# Designing a minibinder for an SCP2 domain-containing protein

The target is an SCP2 domain-containing protein from Actinomycetota.

Target sequence: MASVDECRQALHDLAARLDANAETRGKLDLDRTLACRVTDLGTAFHARLTGGRLVDITDGDDPKAKIALTAASDDLIALVTGKLDVTKAVASRQVSIKANPFDLLKLRKLL

Starting binder sequence: SLEAAFERLRRQSPSPREGARAWVAYLKENGLLPQDITDADVDEAFDVLVKETGTPEGGLEKLYRLNKSWIESQ

In silico complex, binder last:
């Protein structure tokens, strides 16, 4: 079980990796609110995914977010650090992603 | 209802691909999907779902179910 601070840092590390890949992700024009819900910690984060970048990472839930990810703390960290394949994680129910199918395809390209 | 609208659009469309585009246009017109989803986005998703289900008709039905599930979770 990871901590809230470890989950927050993992999201910031993901944001940094997306920034480093700006040229390739510039072909992906997506602007959405994102919530990330951490089941075993009883906490959440919210952010904005825009221009292939993850910005405005904030503690707390956004119940109206257009993309919602739900996972336990260790699975969240494994997913956002690239140690867990998103397709496998969803198929095995380690991670739940609620998004329209078009956004899901775009998310798969970023992860 | 979403089911009634989908069935009408499927029947009126000359192909499952055009049905997918009409369905998404309907959802956008009713504020149920983001406005920035393009026909190219729809075509890409449709092609993936046809490959998964084995037929264009199956791809269209799966797209309907995925969109409905997302809308109902909002």
């Amino acid at each position: 079980m990871a901590s809230v601070d470890e989950c927050r840092q993992a999201l910031h590390d993901l944001a940094a990796r997306l920034d480093a890949n700006a040229e390739t992700r510039g072909k992906l024009d997506l602007d959405r609110t994102l919530a990330c819900r951490v089941t075993d910690l009883g906490t959440a984060f919210h952010a904005r995914l825009t221009g292939g970048r993850l910005v405005d990472i904030t503690d707390g839930d956004d119940p109206k977010a257009k993309i919602a990810l739900t996972a336990a703390s260790d699975d969240l960290i494994a997913l956002v650090t690239g140690k867990l394949d998103v397709t496998k994680a969803v198929a095995s129910r380690q991670v739940s992603i609620k998004a329209n199918p078009f956004d899901l395809l775009k998310l798969r390209k970023l992860l | 209802s979403l089911e009634a609208a989908f069935e009408r659009l499927r029947r009126q469309s000359p192909s499952p691909r055009e049905g997918a585009r009409a369905w998404v246009a309907y959802l956008k017109e009713n504020g149920l999907l983001p406005q920035d989803i393009t026909d190219a986005d729809v075509d890409e998703a449709f092609d993936v779902l046809v490959k998964e289900t084995g037929t264009p008709e199956g791809g269209l039905e799966k797209l309907y179910r995925l969109n409905k599930s997302w809308i109902e979770s909002q």

All structures here are computed, not measured, as is every verdict on whether a change strengthens, weakens or preserves binding.

## Tyrosine in place of Asn67

Q: Is predicted binding lost with tyrosine in place of the binder's Asn67?

A: Yes, predicted binding declines. Asn67, in helix 4, rests against the target's Pro101, which tyrosine only grazes. The target's Phe102 gains the binder's Leu33 as a neighbour but loses its Val42. The ring may be too bulky here. The starting design remains the template, the leading design on which each candidate is built and against which it is judged.

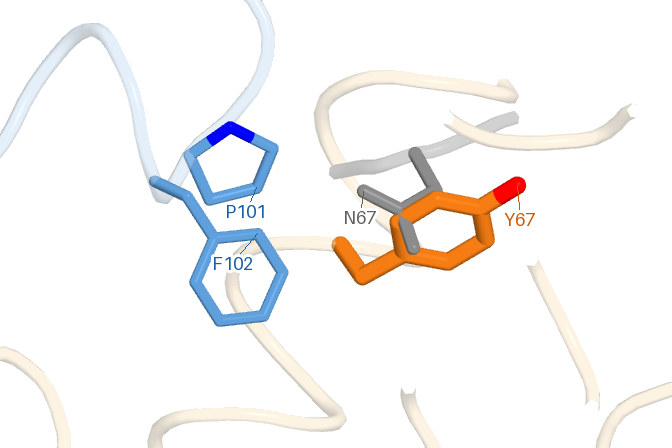
Tyrosine in place of Asn67 near the target's Pro101 and Phe102, with the old side chain gray, the new one orange and target residues blue. The close-ups each come from a single predicted structure, whose polar contacts are dashed; a bond that most other predictions lack is treated as absent in the text.

## Glutamate in place of Pro34

Q: In which direction does glutamate in place of Pro34 shift predicted affinity?

A: Neither; affinity is likely unchanged. This loop position still lies against the target's Arg32 and adds a salt bridge to the target's Lys66, while the binder's Leu33 reaches Phe102. Exposed charge pairs often earn little in water, which may be why. The template keeps proline.

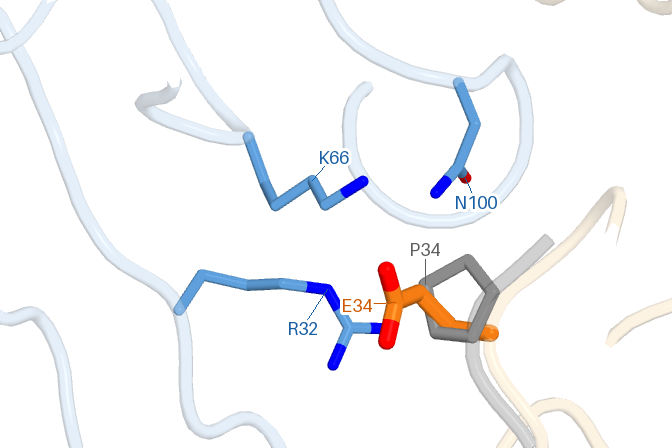
Glutamate in place of Pro34, with the target's Arg32, Lys66 and Asn100.

## Tyrosine in place of Trp70

Q: Is modelled binding impaired by tyrosine in place of Trp70?

A: No, it is predicted to be preserved. Both rings, on helix 4, cover the target's Ala99 and Asn100. Tryptophan's hydrogen bond to the backbone of the target's Lys66 disappears, while the binder's Ser73 gains a backbone hydrogen bond with the target's Lys98, perhaps in compensation. The change is not adopted.

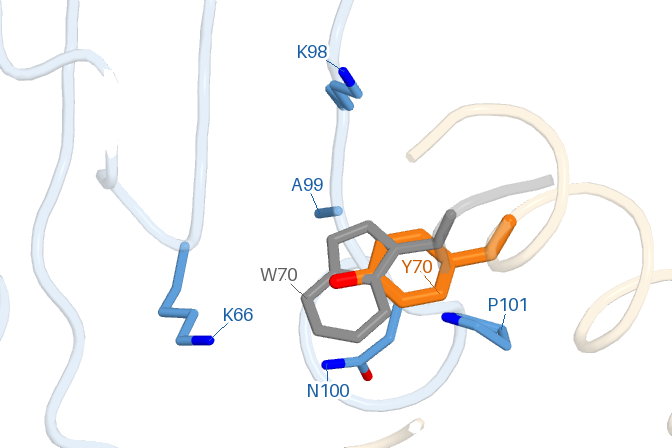
Tyrosine in place of Trp70, with the target's Lys66 and Lys98 through Pro101.

## Tryptophan in place of Ile37

Q: What happens to predicted affinity with tryptophan in place of Ile37?

A: Predicted affinity falls sharply. Ile37 sits in a loop and presses on the target's Phe102. With tryptophan, the binder cannot be placed reliably on the target, suggesting that the double ring overfills this space. Isoleucine stays.

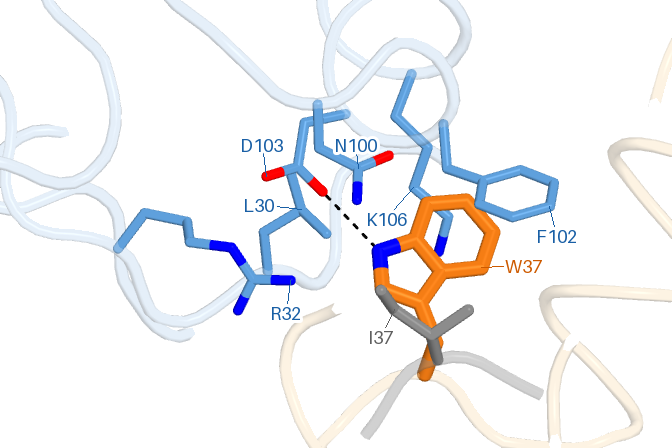
Tryptophan in place of Ile37, with target residues including Asn100, Phe102 and Lys106.

## Histidine in place of Val48

Q: With histidine in place of Val48, is predicted binding stronger or weaker?

A: Neither; it is expected to be about equal. Valine, in helix 3, only brushes the target's Leu105, and histidine brushes Leu105 and Arg108. Such light contact seems to matter little, and the template is unchanged.

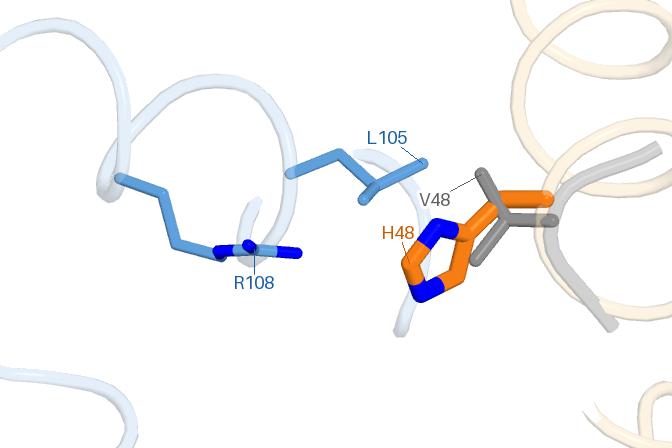
Histidine in place of Val48, with the target's Leu105 and Arg108.

## Phenylalanine in place of Leu63

Q: What does phenylalanine in place of Leu63 mean for binding?

A: Reduced binding is predicted. Leucine, in helix 4, meets both Pro101 and Phe102 of the target, whereas phenylalanine meets only Phe102. The binder's Leu66 also loses Pro101, although Trp70 picks it up. In this template, the rigid ring may disturb the fit around the proline. Leucine is kept.

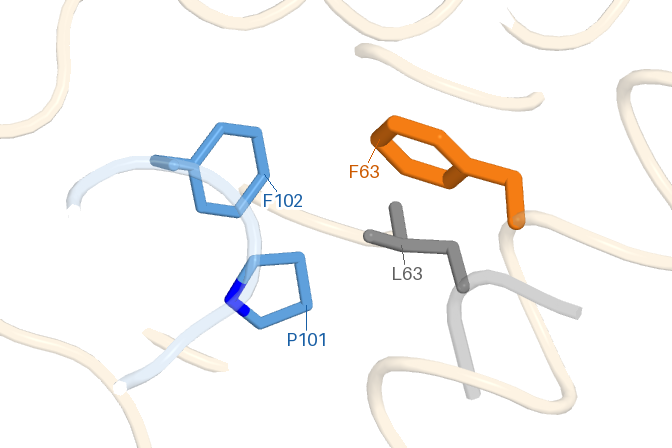
Phenylalanine in place of Leu63, with the target's Pro101 and Phe102.

## Lysine in place of Leu33

Q: Is predicted binding lost with lysine in place of Leu33?

A: Yes, predicted binding declines steeply. This loop leucine leans on the target's Asn100, but lysine only skims Asn100 and Pro101. A new contact between the binder's Trp70 and the target's Lys98 does not rescue the candidate. A charge is probably costly so near the nonpolar patch, and the change is dropped.

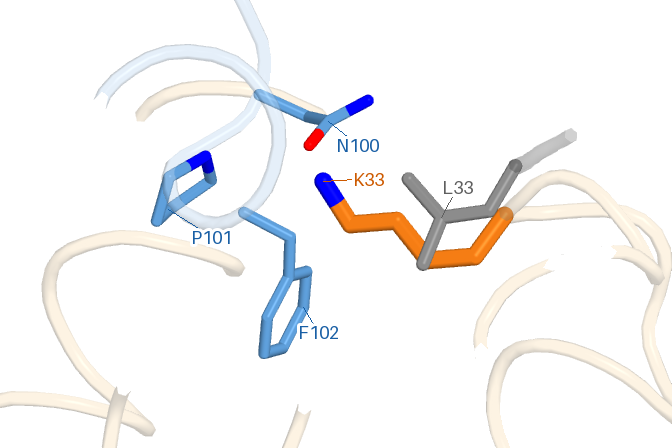
Lysine in place of Leu33, with the target's Asn100, Pro101 and Phe102.

## Isoleucine in place of Leu33

Q: Which way does isoleucine in place of Leu33 move predicted affinity?

A: Neither way; affinity likely stays level. Isoleucine gives up the target's Asn100 and only grazes Phe102, while the binder's Val48 settles against Leu105. Taken with the lysine result, this suggests that nonpolar character matters more here than the Asn100 contact. The template retains leucine.

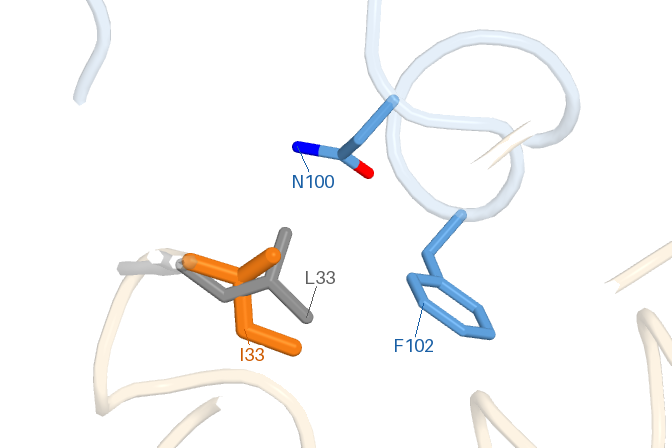
Isoleucine in place of Leu33, with the target's Asn100 and Phe102.

## Phenylalanine in place of Asn67

Q: Is modelled binding impaired by phenylalanine in place of Asn67?

A: Yes, it is predicted to be severely impaired. Asparagine fits against the target's Pro101, but this candidate yields no trustworthy bound arrangement. Both aromatic rings tried here fare poorly, which points to limited room. Asparagine stays.

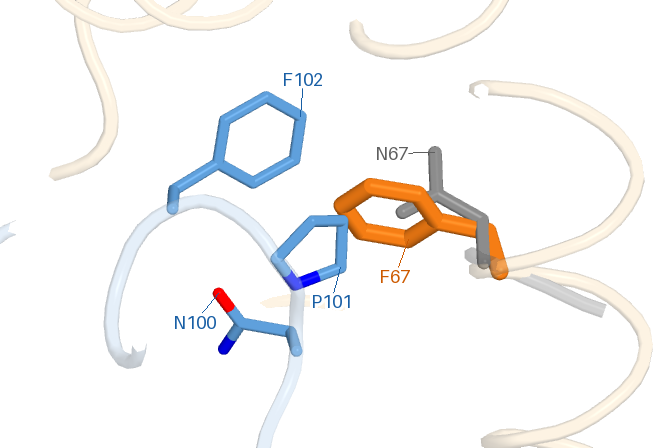
Phenylalanine in place of Asn67, laid onto the template's pose, with the target's Asn100, Pro101 and Phe102.

## Leucine in place of Ala45

Q: How does predicted affinity respond to leucine in place of Ala45?

A: Predicted affinity rises. From helix 3, alanine reaches only the target's Phe102, whereas leucine spans Pro101, Phe102 and Leu105. The binder's Leu33 also comes against Phe102, and its Val48 against Leu105. The longer side chain probably fills spare room and shields more of this nonpolar surface from water. This candidate becomes the template.

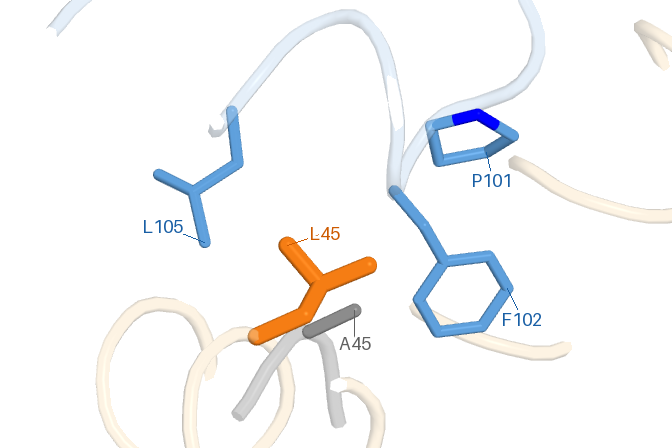
Leucine in place of Ala45, with the target's Pro101, Phe102 and Leu105.

## Tryptophan in place of Glu44

Q: Does tryptophan in place of Glu44 make predicted binding stronger or weaker?

A: Much weaker, by prediction. Glu44, in helix 3, lies along the target's Leu105 and forms a salt bridge with Lys109. With tryptophan, no dependable complex emerges, so there are no new contacts to explain the result, though bulk is a plausible cause. Glutamate is kept.

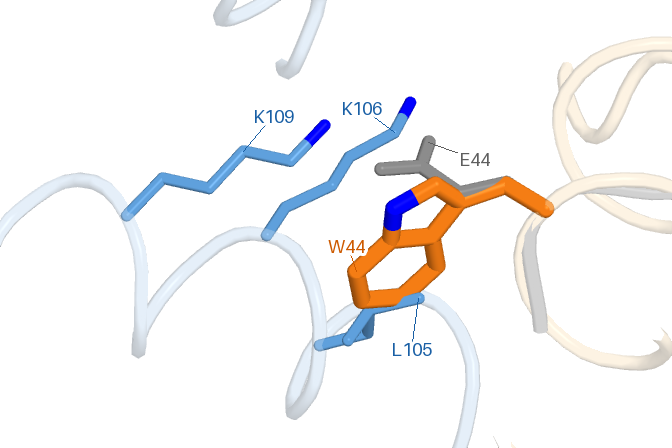
Tryptophan in place of Glu44, laid onto the template's pose, with the target's Leu105, Lys106 and Lys109.

## Valine in place of Ile37

Q: What is the consequence for binding of valine in place of Ile37?

A: Essentially unaltered binding is predicted. Valine is a carbon shorter but still sits against the target's Phe102. The position appears to accept compact, branched side chains far better than tryptophan. The template keeps isoleucine.

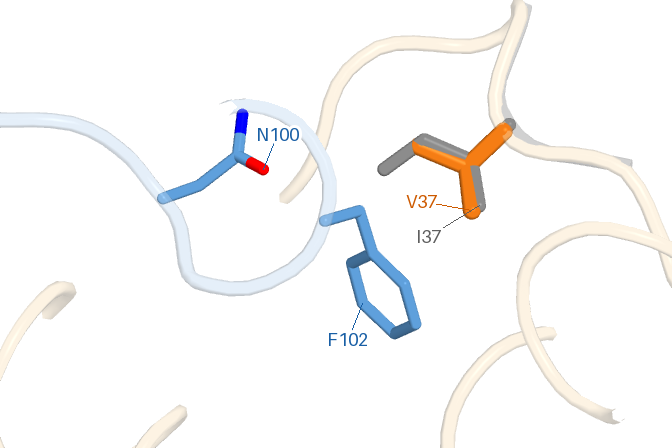
Valine in place of Ile37, with the target's Asn100 and Phe102.

## Lysine in place of Glu44

Q: Is predicted binding lost with lysine in place of Glu44?

A: No, it is preserved in the model. Lysine forfeits the salt bridge with the target's Lys109 and makes only glancing contact with Leu105. That bridge therefore seems dispensable, and tryptophan's setback more likely reflects its size or shape than the missing charge. The change is not carried forward.

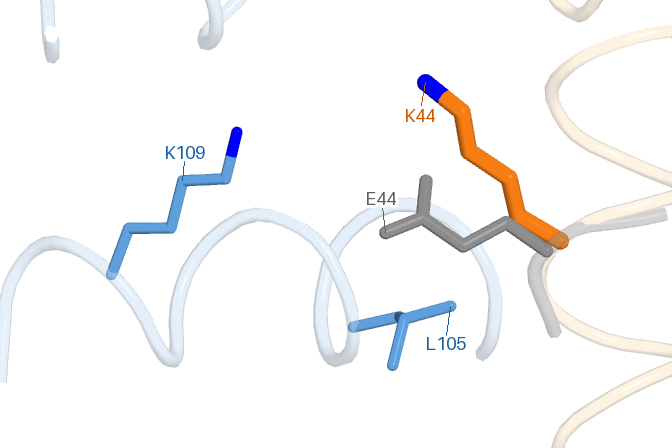
Lysine in place of Glu44, with the target's Leu105 and Lys109.

## Phenylalanine in place of Leu63, alongside Leu45

Q: With Leu45 in the template, in which direction does phenylalanine in place of Leu63 shift predicted affinity?

A: Neither; affinity is likely unchanged. Old and new side chains both meet the target's Phe102, which gains the binder's Asn67 and loses its Leu33. Leu63 no longer contacts Pro101 in this template, and Leu45 does, which may explain why the earlier penalty disappears. Leu63 stays.

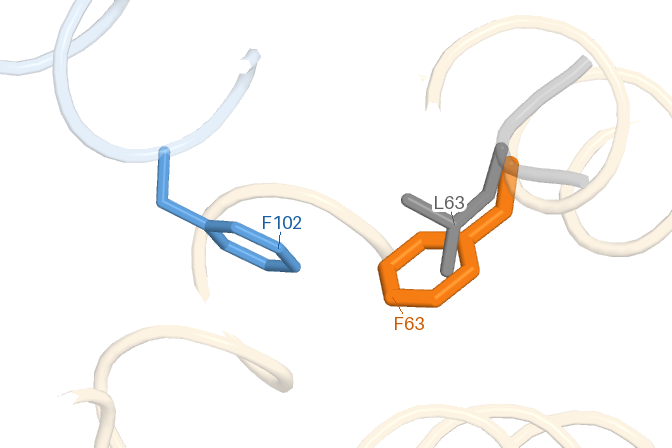
Phenylalanine in place of Leu63, with the target's Phe102.

## Tyrosine in place of Trp70, alongside Leu45

Q: With Leu45 in the template, is modelled binding impaired by tyrosine in place of Trp70?

A: Not at all; it is predicted to be enhanced. Both rings lie over the target's Ala99, Asn100 and Pro101, so the contacts do not explain the gain. One possibility is that tryptophan, already lacking its hydrogen bond to the target's Lys66 in this template, now has less to lose. This candidate becomes the template.

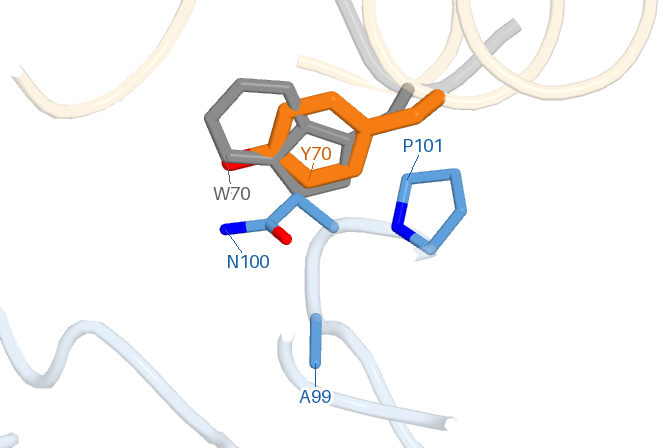
Tyrosine in place of Trp70, with the target's Ala99, Asn100 and Pro101.

## Methionine in place of Glu61

Q: What happens to predicted affinity with methionine in place of Glu61?

A: Predicted affinity holds steady. Neither side chain at this helix 4 position makes lasting contact with the target, so the added nonpolar surface presumably has nothing to cover. The template is unchanged.

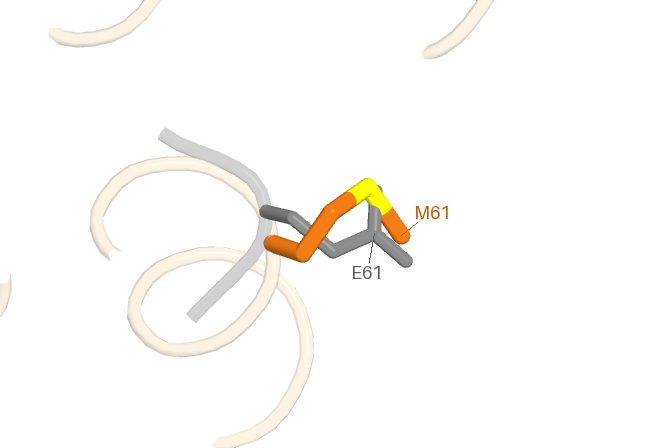
Methionine in place of Glu61, with no target residue close enough to draw.

## Arginine in place of Lys51

Q: With arginine in place of Lys51, is predicted binding stronger or weaker?

A: Neither; it is computed to be about equal. The change preserves a positive charge on helix 3, and neither residue consistently engages the target. Lysine stays.

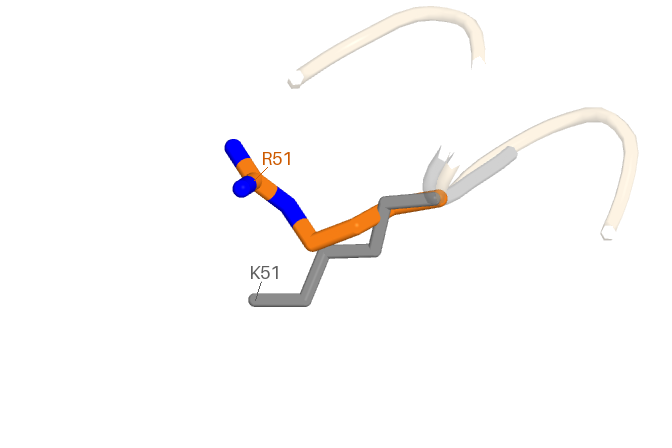
Arginine in place of Lys51, with no target residue near enough to show.

## Asparagine in place of Asp39

Q: What does asparagine in place of Asp39 mean for binding?

A: Unaltered binding is predicted. This helix 3 position has no stable partner on the target before or after, so its charge seems unimportant. The template keeps aspartate.

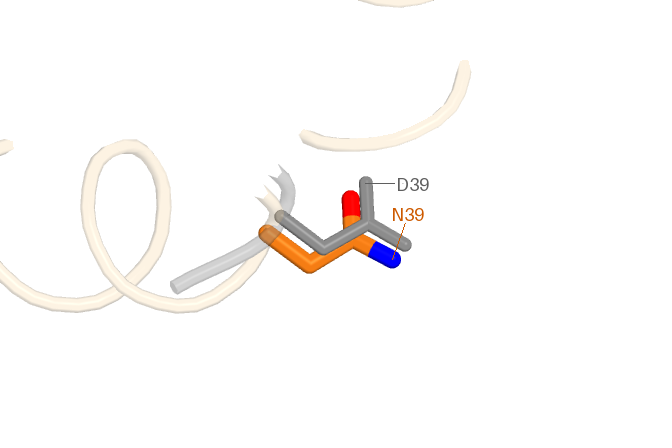
Asparagine in place of Asp39, with no target residue within drawing range.

## Tyrosine in place of Asp36

Q: Is predicted binding lost with tyrosine in place of Asp36?

A: Yes, predicted binding declines. This loop aspartate forms a salt bridge with the target's Arg32. Tyrosine instead hydrogen-bonds to Arg32, Asn100 and Asp103 and rests against Arg32 and Asp103, while the binder's Pro34 loses its hold on Arg32. The added contacts apparently cannot repay those losses, and aspartate is kept.

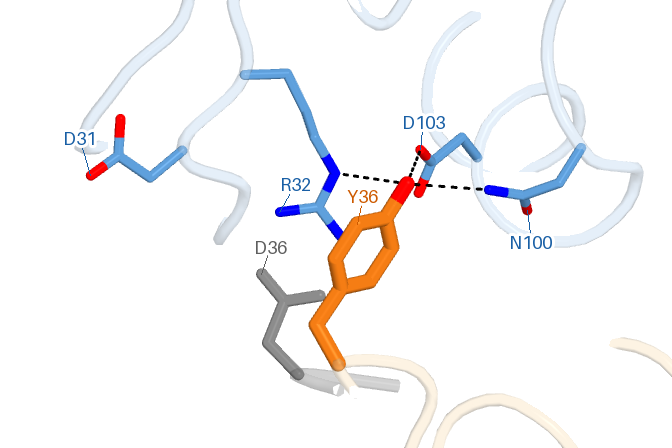
Tyrosine in place of Asp36, with the target's Asp31, Arg32, Asn100 and Asp103.

## The resulting design

The best design carries leucine in place of Ala45 and tyrosine in place of Trp70. It is predicted to bind far better than the starting design, and its interface is modelled with confidence.

Final binder sequence: SLEAAFERLRRQSPSPREGARAWVAYLKENGLLPQDITDADVDELFDVLVKETGTPEGGLEKLYRLNKSYIESQ

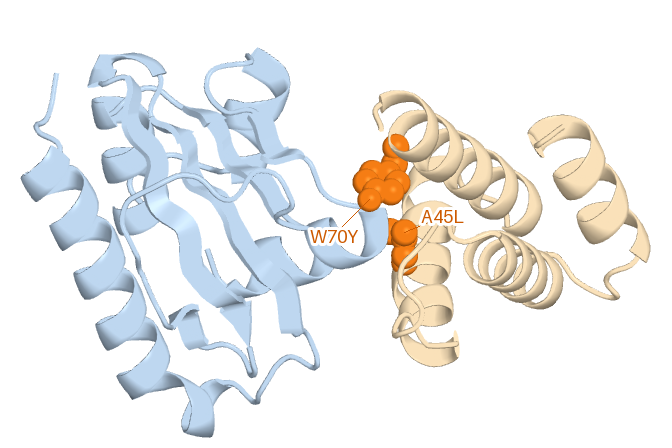
The whole final complex, with the target pale blue, the binder pale orange and the side chains that differ from the start as orange spheres.

## What this target wants from a binder

The predictions favor close nonpolar cover of the target's Pro101, Phe102 and Leu105. The binder's Val24, Ile37, Val42 and Leu63 surround Phe102, Leu66 meets Pro101, Val48 meets Leu105, and Leu45 spans all three. Once Leu45 is present, tyrosine is preferred to tryptophan at binder position 70, over the target's Ala99 to Pro101.

At the rim, the predictions favor keeping the binder's Asp36 paired with the target's Arg32. The binder's Asp41 pairs with Lys106, though its importance is untested, and the bridge from Glu44 to Lys109 appears optional.

They favor leucine or isoleucine at binder position 33, and isoleucine or valine at 37. The choices to avoid are lysine at 33, tyrosine at 36, tryptophan at 37 or 44, and aromatic rings at 67. Phenylalanine at 63 is at best neutral, and the changes away from the interface, at 39, 51 and 61, bring no predicted gain.